# Nanobody design against an enoyl-CoA hydratase

The target is an enoyl-CoA hydratase from the Terrabacteria group.

Target sequence: MQLKPGDHASLSKTITPEDVAEFARITSDTNPLHLDEEYAKQTRFGGRIVHGMLGASLISAVIGTALGGPIYLGQTLKFVKPIRIGETITATAEVIAVREDKHIVTLKTIVTNERGEEVIVGEATVLPI

Starting nanobody, numbered sequentially: QVQLQESGGGLVQAGGSLRLSCAASGTTLIINLMGWYRQAPGKERELVAGIDLGGITMYADSVKSRFTISRDNAKNTVYLQMNSLKPEDTAVYYCAAIIITRYINKYWGQGTQVTVSS

All structures and binding effects described here are computed predictions, which would take experiments to confirm.

## The CDRs and the target surface from P17 to E38

Step 1 makes L29D + D52N + N105D in the nanobody, one mutation in each CDR, at residues that have no stable contact with the target. Predicted binding is reduced, and the starting sequence remains the working design. The variant cannot be placed reliably on the target. The added negative charge or altered loop shapes might be responsible, but no single mutation can be blamed.

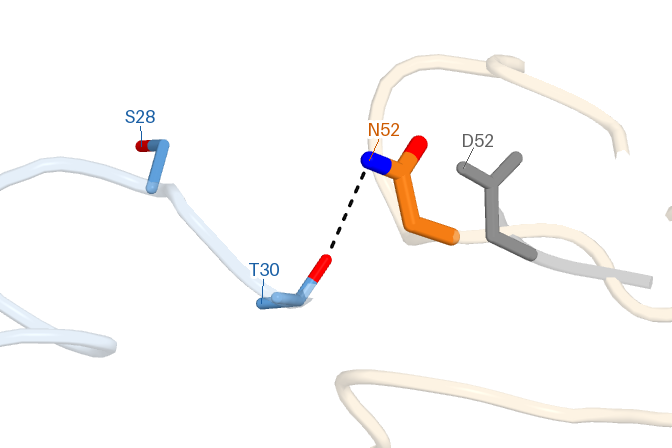
D52N near target S28 and T30, with the old side chain in gray, the new one in orange and target residues in blue. In every panel, a dashed line is a polar contact in that particular model; the text counts only contacts that most of the models share.

Step 2 combines L33I + T101S + R102N. L33 in CDR1 rests on target P32, while in CDR3, T101 grazes target A21 and R25, and R102 grazes E18 and A21. The calculation disfavors the set. It yields no dependable complex, and the effects of the individual mutations cannot be separated.

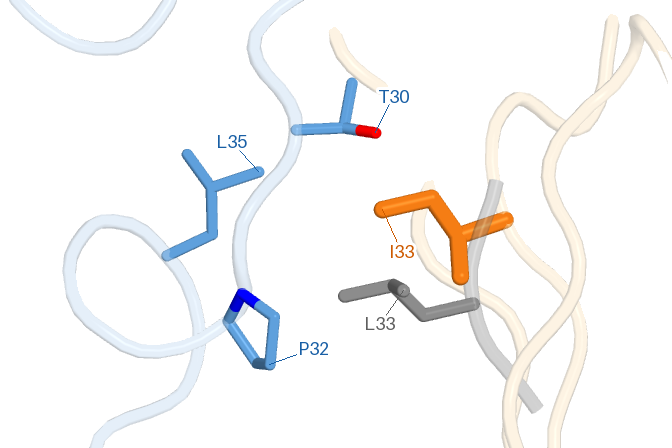
L33I with target T30, P32 and L35.

Step 3 tests T101V alone, at the threonine lying lightly against target A21 and R25. This is predicted to impair binding, and the binding mode becomes uncertain. Valine has nearly the shape of threonine but lacks its hydroxyl, which suggests that a small polar group is useful beside the target's arginine.

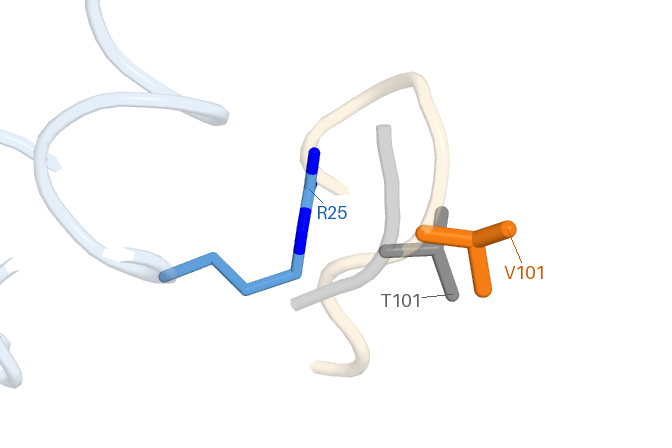
T101V beside target R25.

In step 4, L33T + R102K + K106Y changes the leucine on target P32, the arginine at the edge of E18 and A21, and a CDR3 lysine that forms salt bridges with target D36 and E38. The combination is predicted to be harmful, leaving no trustworthy model of the complex. Losing the charge opposite the acidic pair is a plausible cause, though the other mutations may contribute.

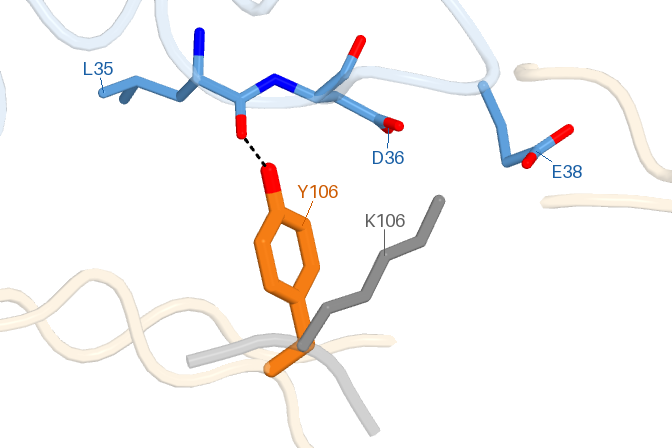
K106Y with target L35, D36 and E38.

Step 5 introduces I104R, where the CDR3 isoleucine sits against target A21 and L35. Predicted binding is reduced. No reliable placement emerges, probably because a long, charged side chain is a poor partner for these nonpolar residues.

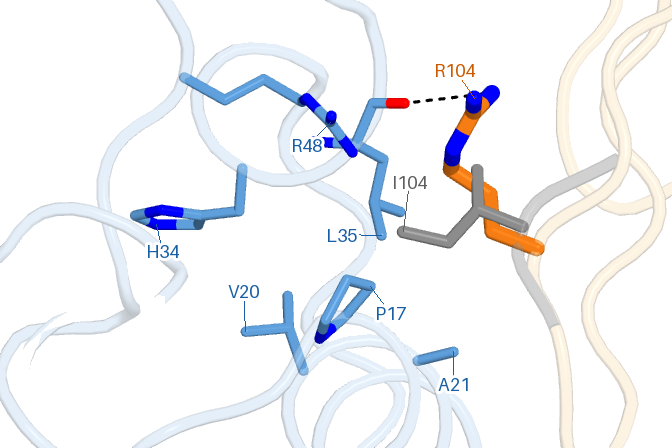
I104R among target P17, V20, A21, H34, L35 and R48.

Step 6 returns to the threonine bordering target A21 and R25 with T101Y. The mutation is disfavored by the calculation and leaves the complex poorly defined. Tyrosine has a hydroxyl too, but carries it at the end of a large ring, so size and placement may matter here as well as polarity.

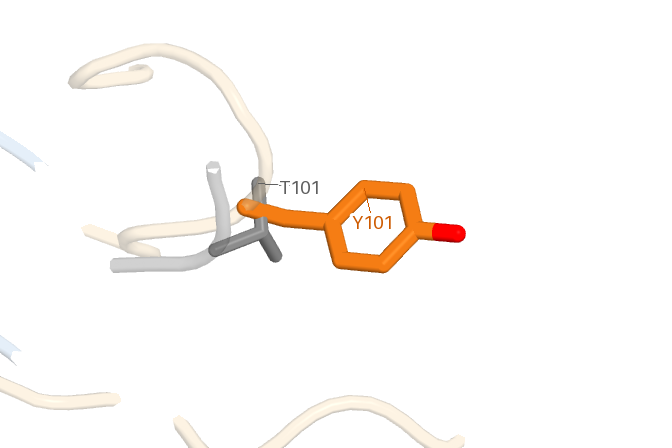
T101Y, with no target residue close enough to be drawn.

Step 7, K106R, exchanges the lysine paired with target D36 and E38 for another positive residue. It is predicted to be damaging, and the starting sequence is still the working design. With no dependable structure, the reason is uncertain, but arginine's broad, flat tip may not fit where lysine's compact amine does.

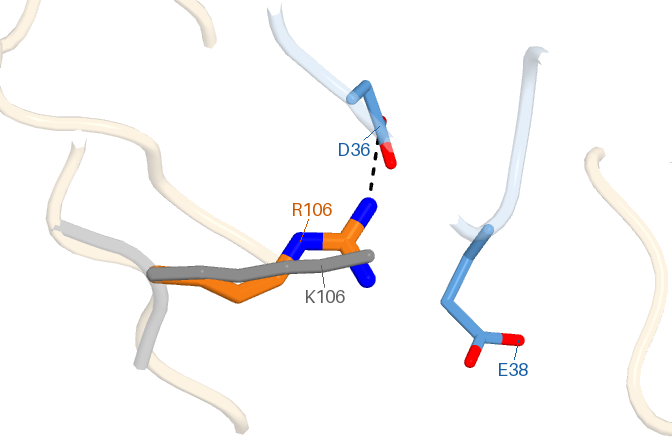
K106R opposite target D36 and E38.

## CDR3 along the target's A21 helix and L35

Step 8 makes I100L at a residue that contacts target A21, R25, T30 and L35. Predicted binding is improved, and this variant becomes the working design. L100 keeps A21, R25 and L35 and trades T30 for A24, while nanobody I98 gains contact with L35. Leucine branches farther from the backbone than isoleucine, which may let it settle more comfortably against the helix.

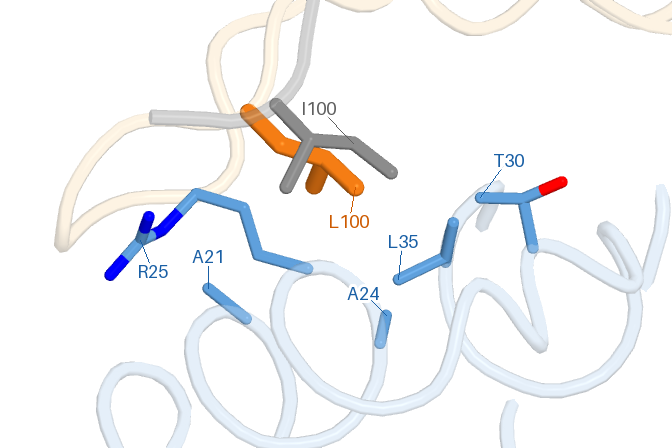
I100L with target A21, A24, R25, T30 and L35.

In step 9, Y103S removes a CDR3 ring that leans on target E18. The mutation is predicted to be tolerated but offers no clear gain, so it is not kept. S103 only brushes A21, suggesting that the tyrosine's contact with E18 contributes little overall.

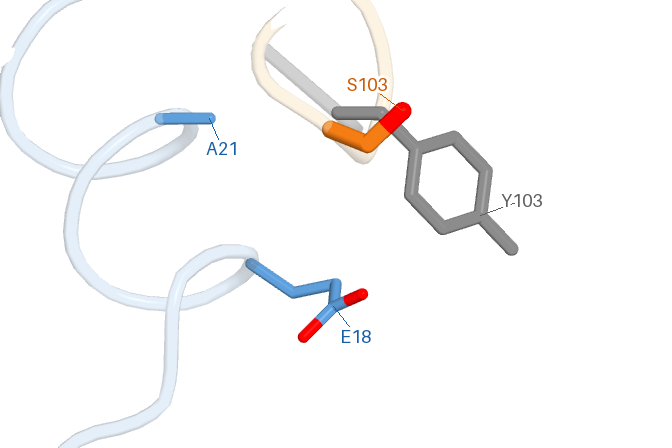
Y103S near target E18 and A21.

Step 10 replaces the same tyrosine, still against target E18, with Y103G. The calculation favors it, and it joins the working design. G103 makes only faint contact with P17, E18 and A21, but other residues shift. Nanobody I104 reaches target V20, L33 meets T30, and D52 forms a hydrogen bond to T30, while L100 loses A24. Since serine also removes the ring without this benefit, glycine's backbone freedom or complete lack of a side chain probably lets the nanobody seat differently.

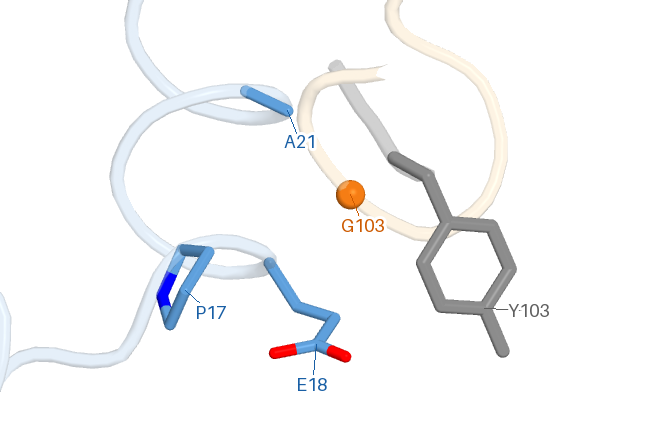
Y103G near target P17, E18 and A21.

Step 11 tries L100N at the leucine now touching target A21, R25 and L35. Predicted binding is greatly reduced, and the variant has no well-defined position on the target. Asparagine is roughly leucine's shape, but burying its amide against mostly nonpolar atoms would cost hydrogen bonds to water with little in return.

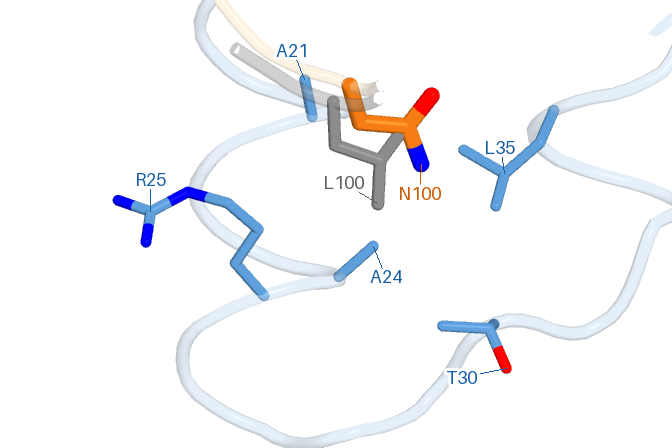
L100N laid onto the working design's pose, with target A21, A24, R25, T30 and L35.

Step 12 applies I98R to the CDR3 isoleucine lying against target L35 and D36. It is predicted to be very harmful. No credible complex results, even though the aspartate might seem a natural partner for arginine. There may be too little room, and nanobody K106 already supplies a positive charge to D36.

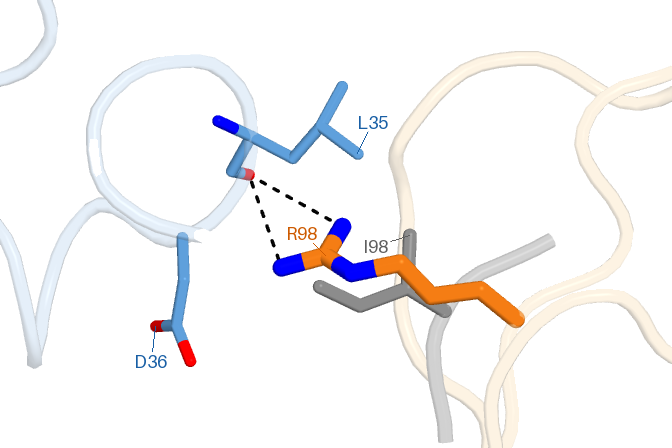
I98R beside target L35 and D36.

## The target's T30–Y39 stretch and the adjoining helix

Step 13, M58H, changes a CDR2 methionine that rests on target P32. Predicted binding is essentially unchanged, so the working design keeps methionine. H58 contacts both P32 and Y39, and its ring appears to be an equivalent way of covering this surface.

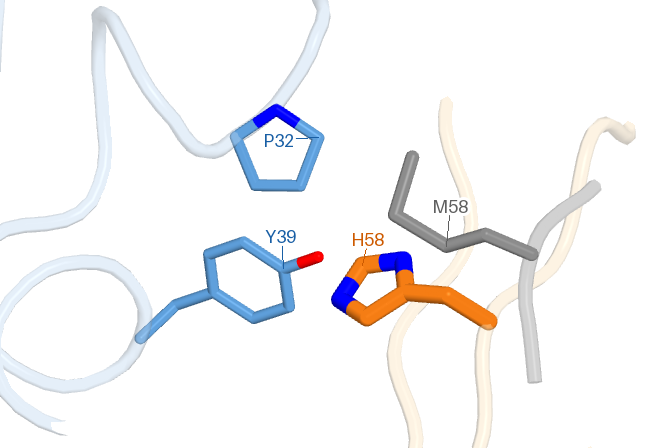
M58H with target P32 and Y39.

Step 14 makes L33I by itself, at a leucine that now lies against target T30 and L35. The mutation is predicted to be advantageous and is carried forward. I33 keeps T30 and gives up L35, while nanobody D52 adds close contact with T30 to its hydrogen bond, so the benefit may come from a snugger fit around that threonine. The same mutation was in the disfavored set of step 2, where both its companions and the background differed.

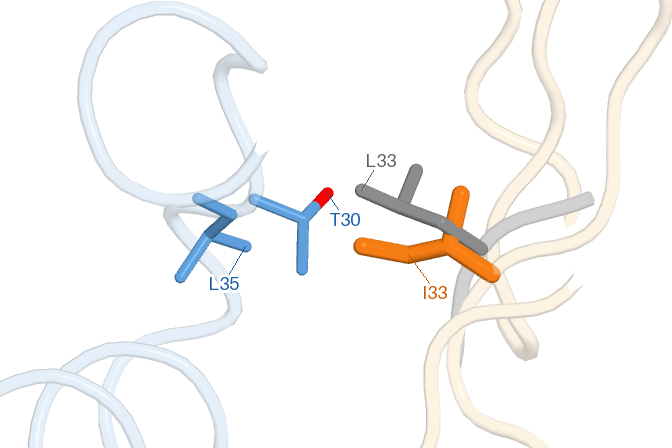
L33I with target T30 and L35.

In step 15, I104V shortens by one carbon the side chain contacting target V20, A21 and L35. This is predicted to impair binding severely. V104 retains A21 and L35 but no longer reaches V20, and nanobody D52 loses its packing against T30. Together with the arginine result, this suggests that the site needs a nonpolar side chain long enough to fill it.

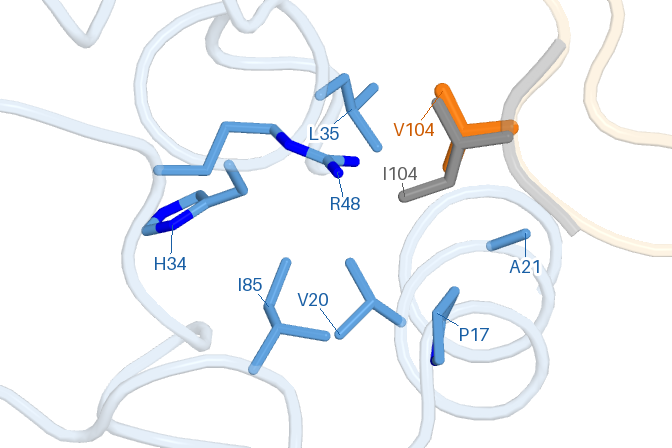
I104V among target P17, V20, A21, H34, L35, R48 and I85.

Step 16 tests I98W, where the isoleucine now only skims target L35 and D36. The calculation strongly disfavors it. W98 does contact D36, but nanobody D52 loses both its hydrogen bond and its packing with T30, and framework W108 loses E38. The large ring probably pushes the surfaces apart, consistent with the limited room inferred for arginine here.

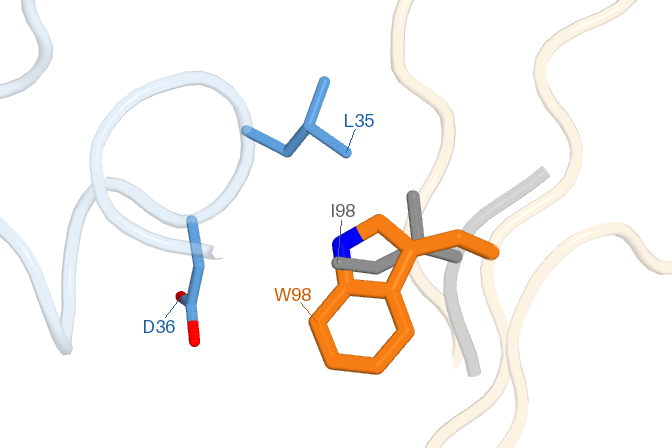
I98W beside target L35 and D36.

Step 17 combines N32D + D52N + M58H. N32 in CDR1 is in marginal contact with target R25, D52 in CDR2 touches and hydrogen-bonds to T30, and M58 now covers P32 and Y39. Together they are predicted to improve binding, and all three enter the working design. D32 lies against R25 and forms a salt bridge with it, and nanobody T101 gains a hydrogen bond to the same arginine. N52 and H58 preserve their predecessors' contacts. The new interactions with R25 are the likeliest explanation, especially as M58H alone was neutral earlier, but no variant isolates N32D or D52N.

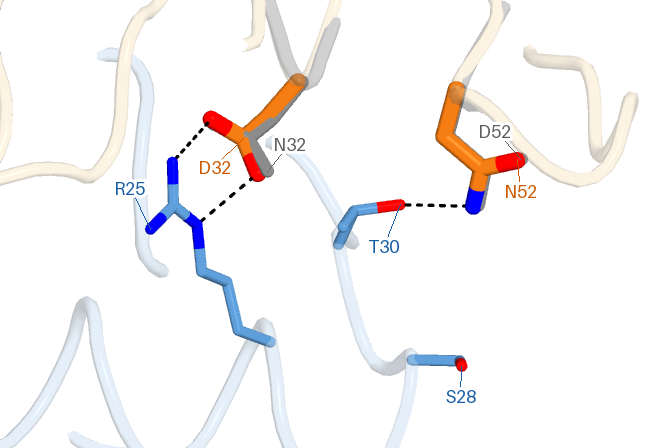
D52N and N32D with target R25, S28 and T30.

Step 18, I104G, removes the side chain that now spans target P17, V20, A21 and L35. It is predicted to be highly damaging and is not kept. G104 has only slight contact with A21 and L35. Nanobody L100 regains A24, but D32 loses its contact and salt bridge with R25, and framework Y37 no longer packs against E38. Emptying this nonpolar site appears to unsettle distant parts of the interface too.

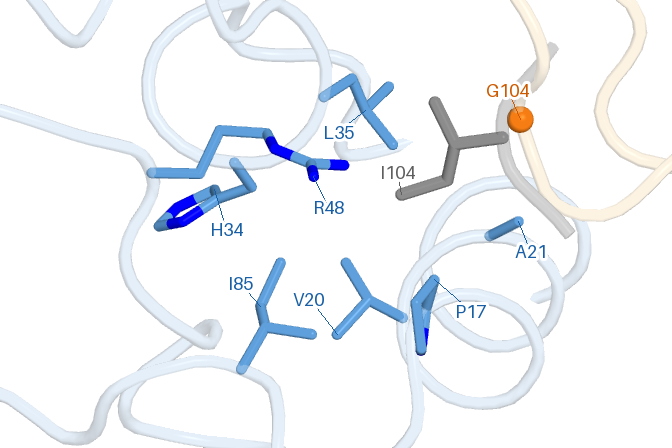
I104G among target P17, V20, A21, H34, L35, R48 and I85.

## The whole interface

The best design is the one from step 17, carrying N32D + L33I + D52N + M58H + I100L + Y103G. Its predicted binding is greatly improved over the start, and its interface is modelled with confidence.

Final nanobody: QVQLQESGGGLVQAGGSLRLSCAASGTTLIIDIMGWYRQAPGKERELVAGINLGGITHYADSVKSRFTISRDNAKNTVYLQMNSLKPEDTAVYYCAAIILTRGINKYWGQGTQVTVSS

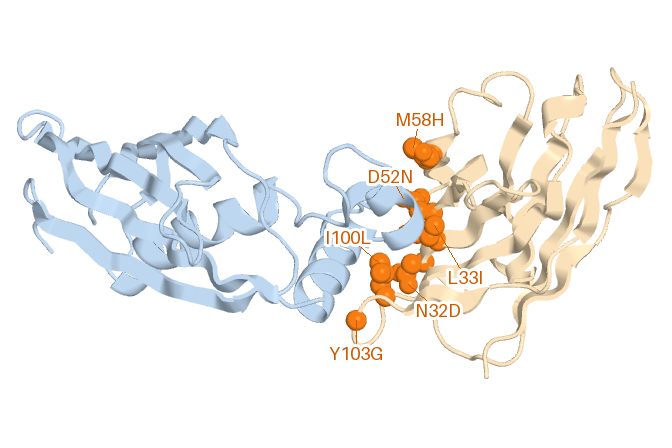
The whole complex, with the target in pale blue, the nanobody in pale orange and side chains that differ from the start as orange spheres.

The predictions favor closely fitted aliphatic side chains on the target patch around V20, A21 and L35. Leucine at nanobody position 100 and isoleucine at 104 fill this role, with glycine at 103 apparently helping them seat. Asparagine at 100 is disfavored, as are charged or smaller residues at 104. Position 98 does best with its isoleucine among the residues tried, and bulky replacements should be avoided even though its own contacts are light.

Around that patch, the calculation favors specific polar partners. Target R25 takes a salt bridge from D32 and a hydrogen bond from T101, where valine and tyrosine are poor substitutes. Target T30 is met by I33 and a hydrogen bond from N52. The acidic pair D36 and E38 is matched by K106, where even arginine is disfavored. Position 58 accepts either methionine or histidine over P32 and Y39.

The framework completes the modelled interface. Nanobody Y37 hydrogen-bonds to target D36 and the Y39 backbone, the R45 backbone bonds to Q42, L47 covers P32 and Y39, and W108 rests on E38. These positions have not been varied, so their value is inferred from the structure alone.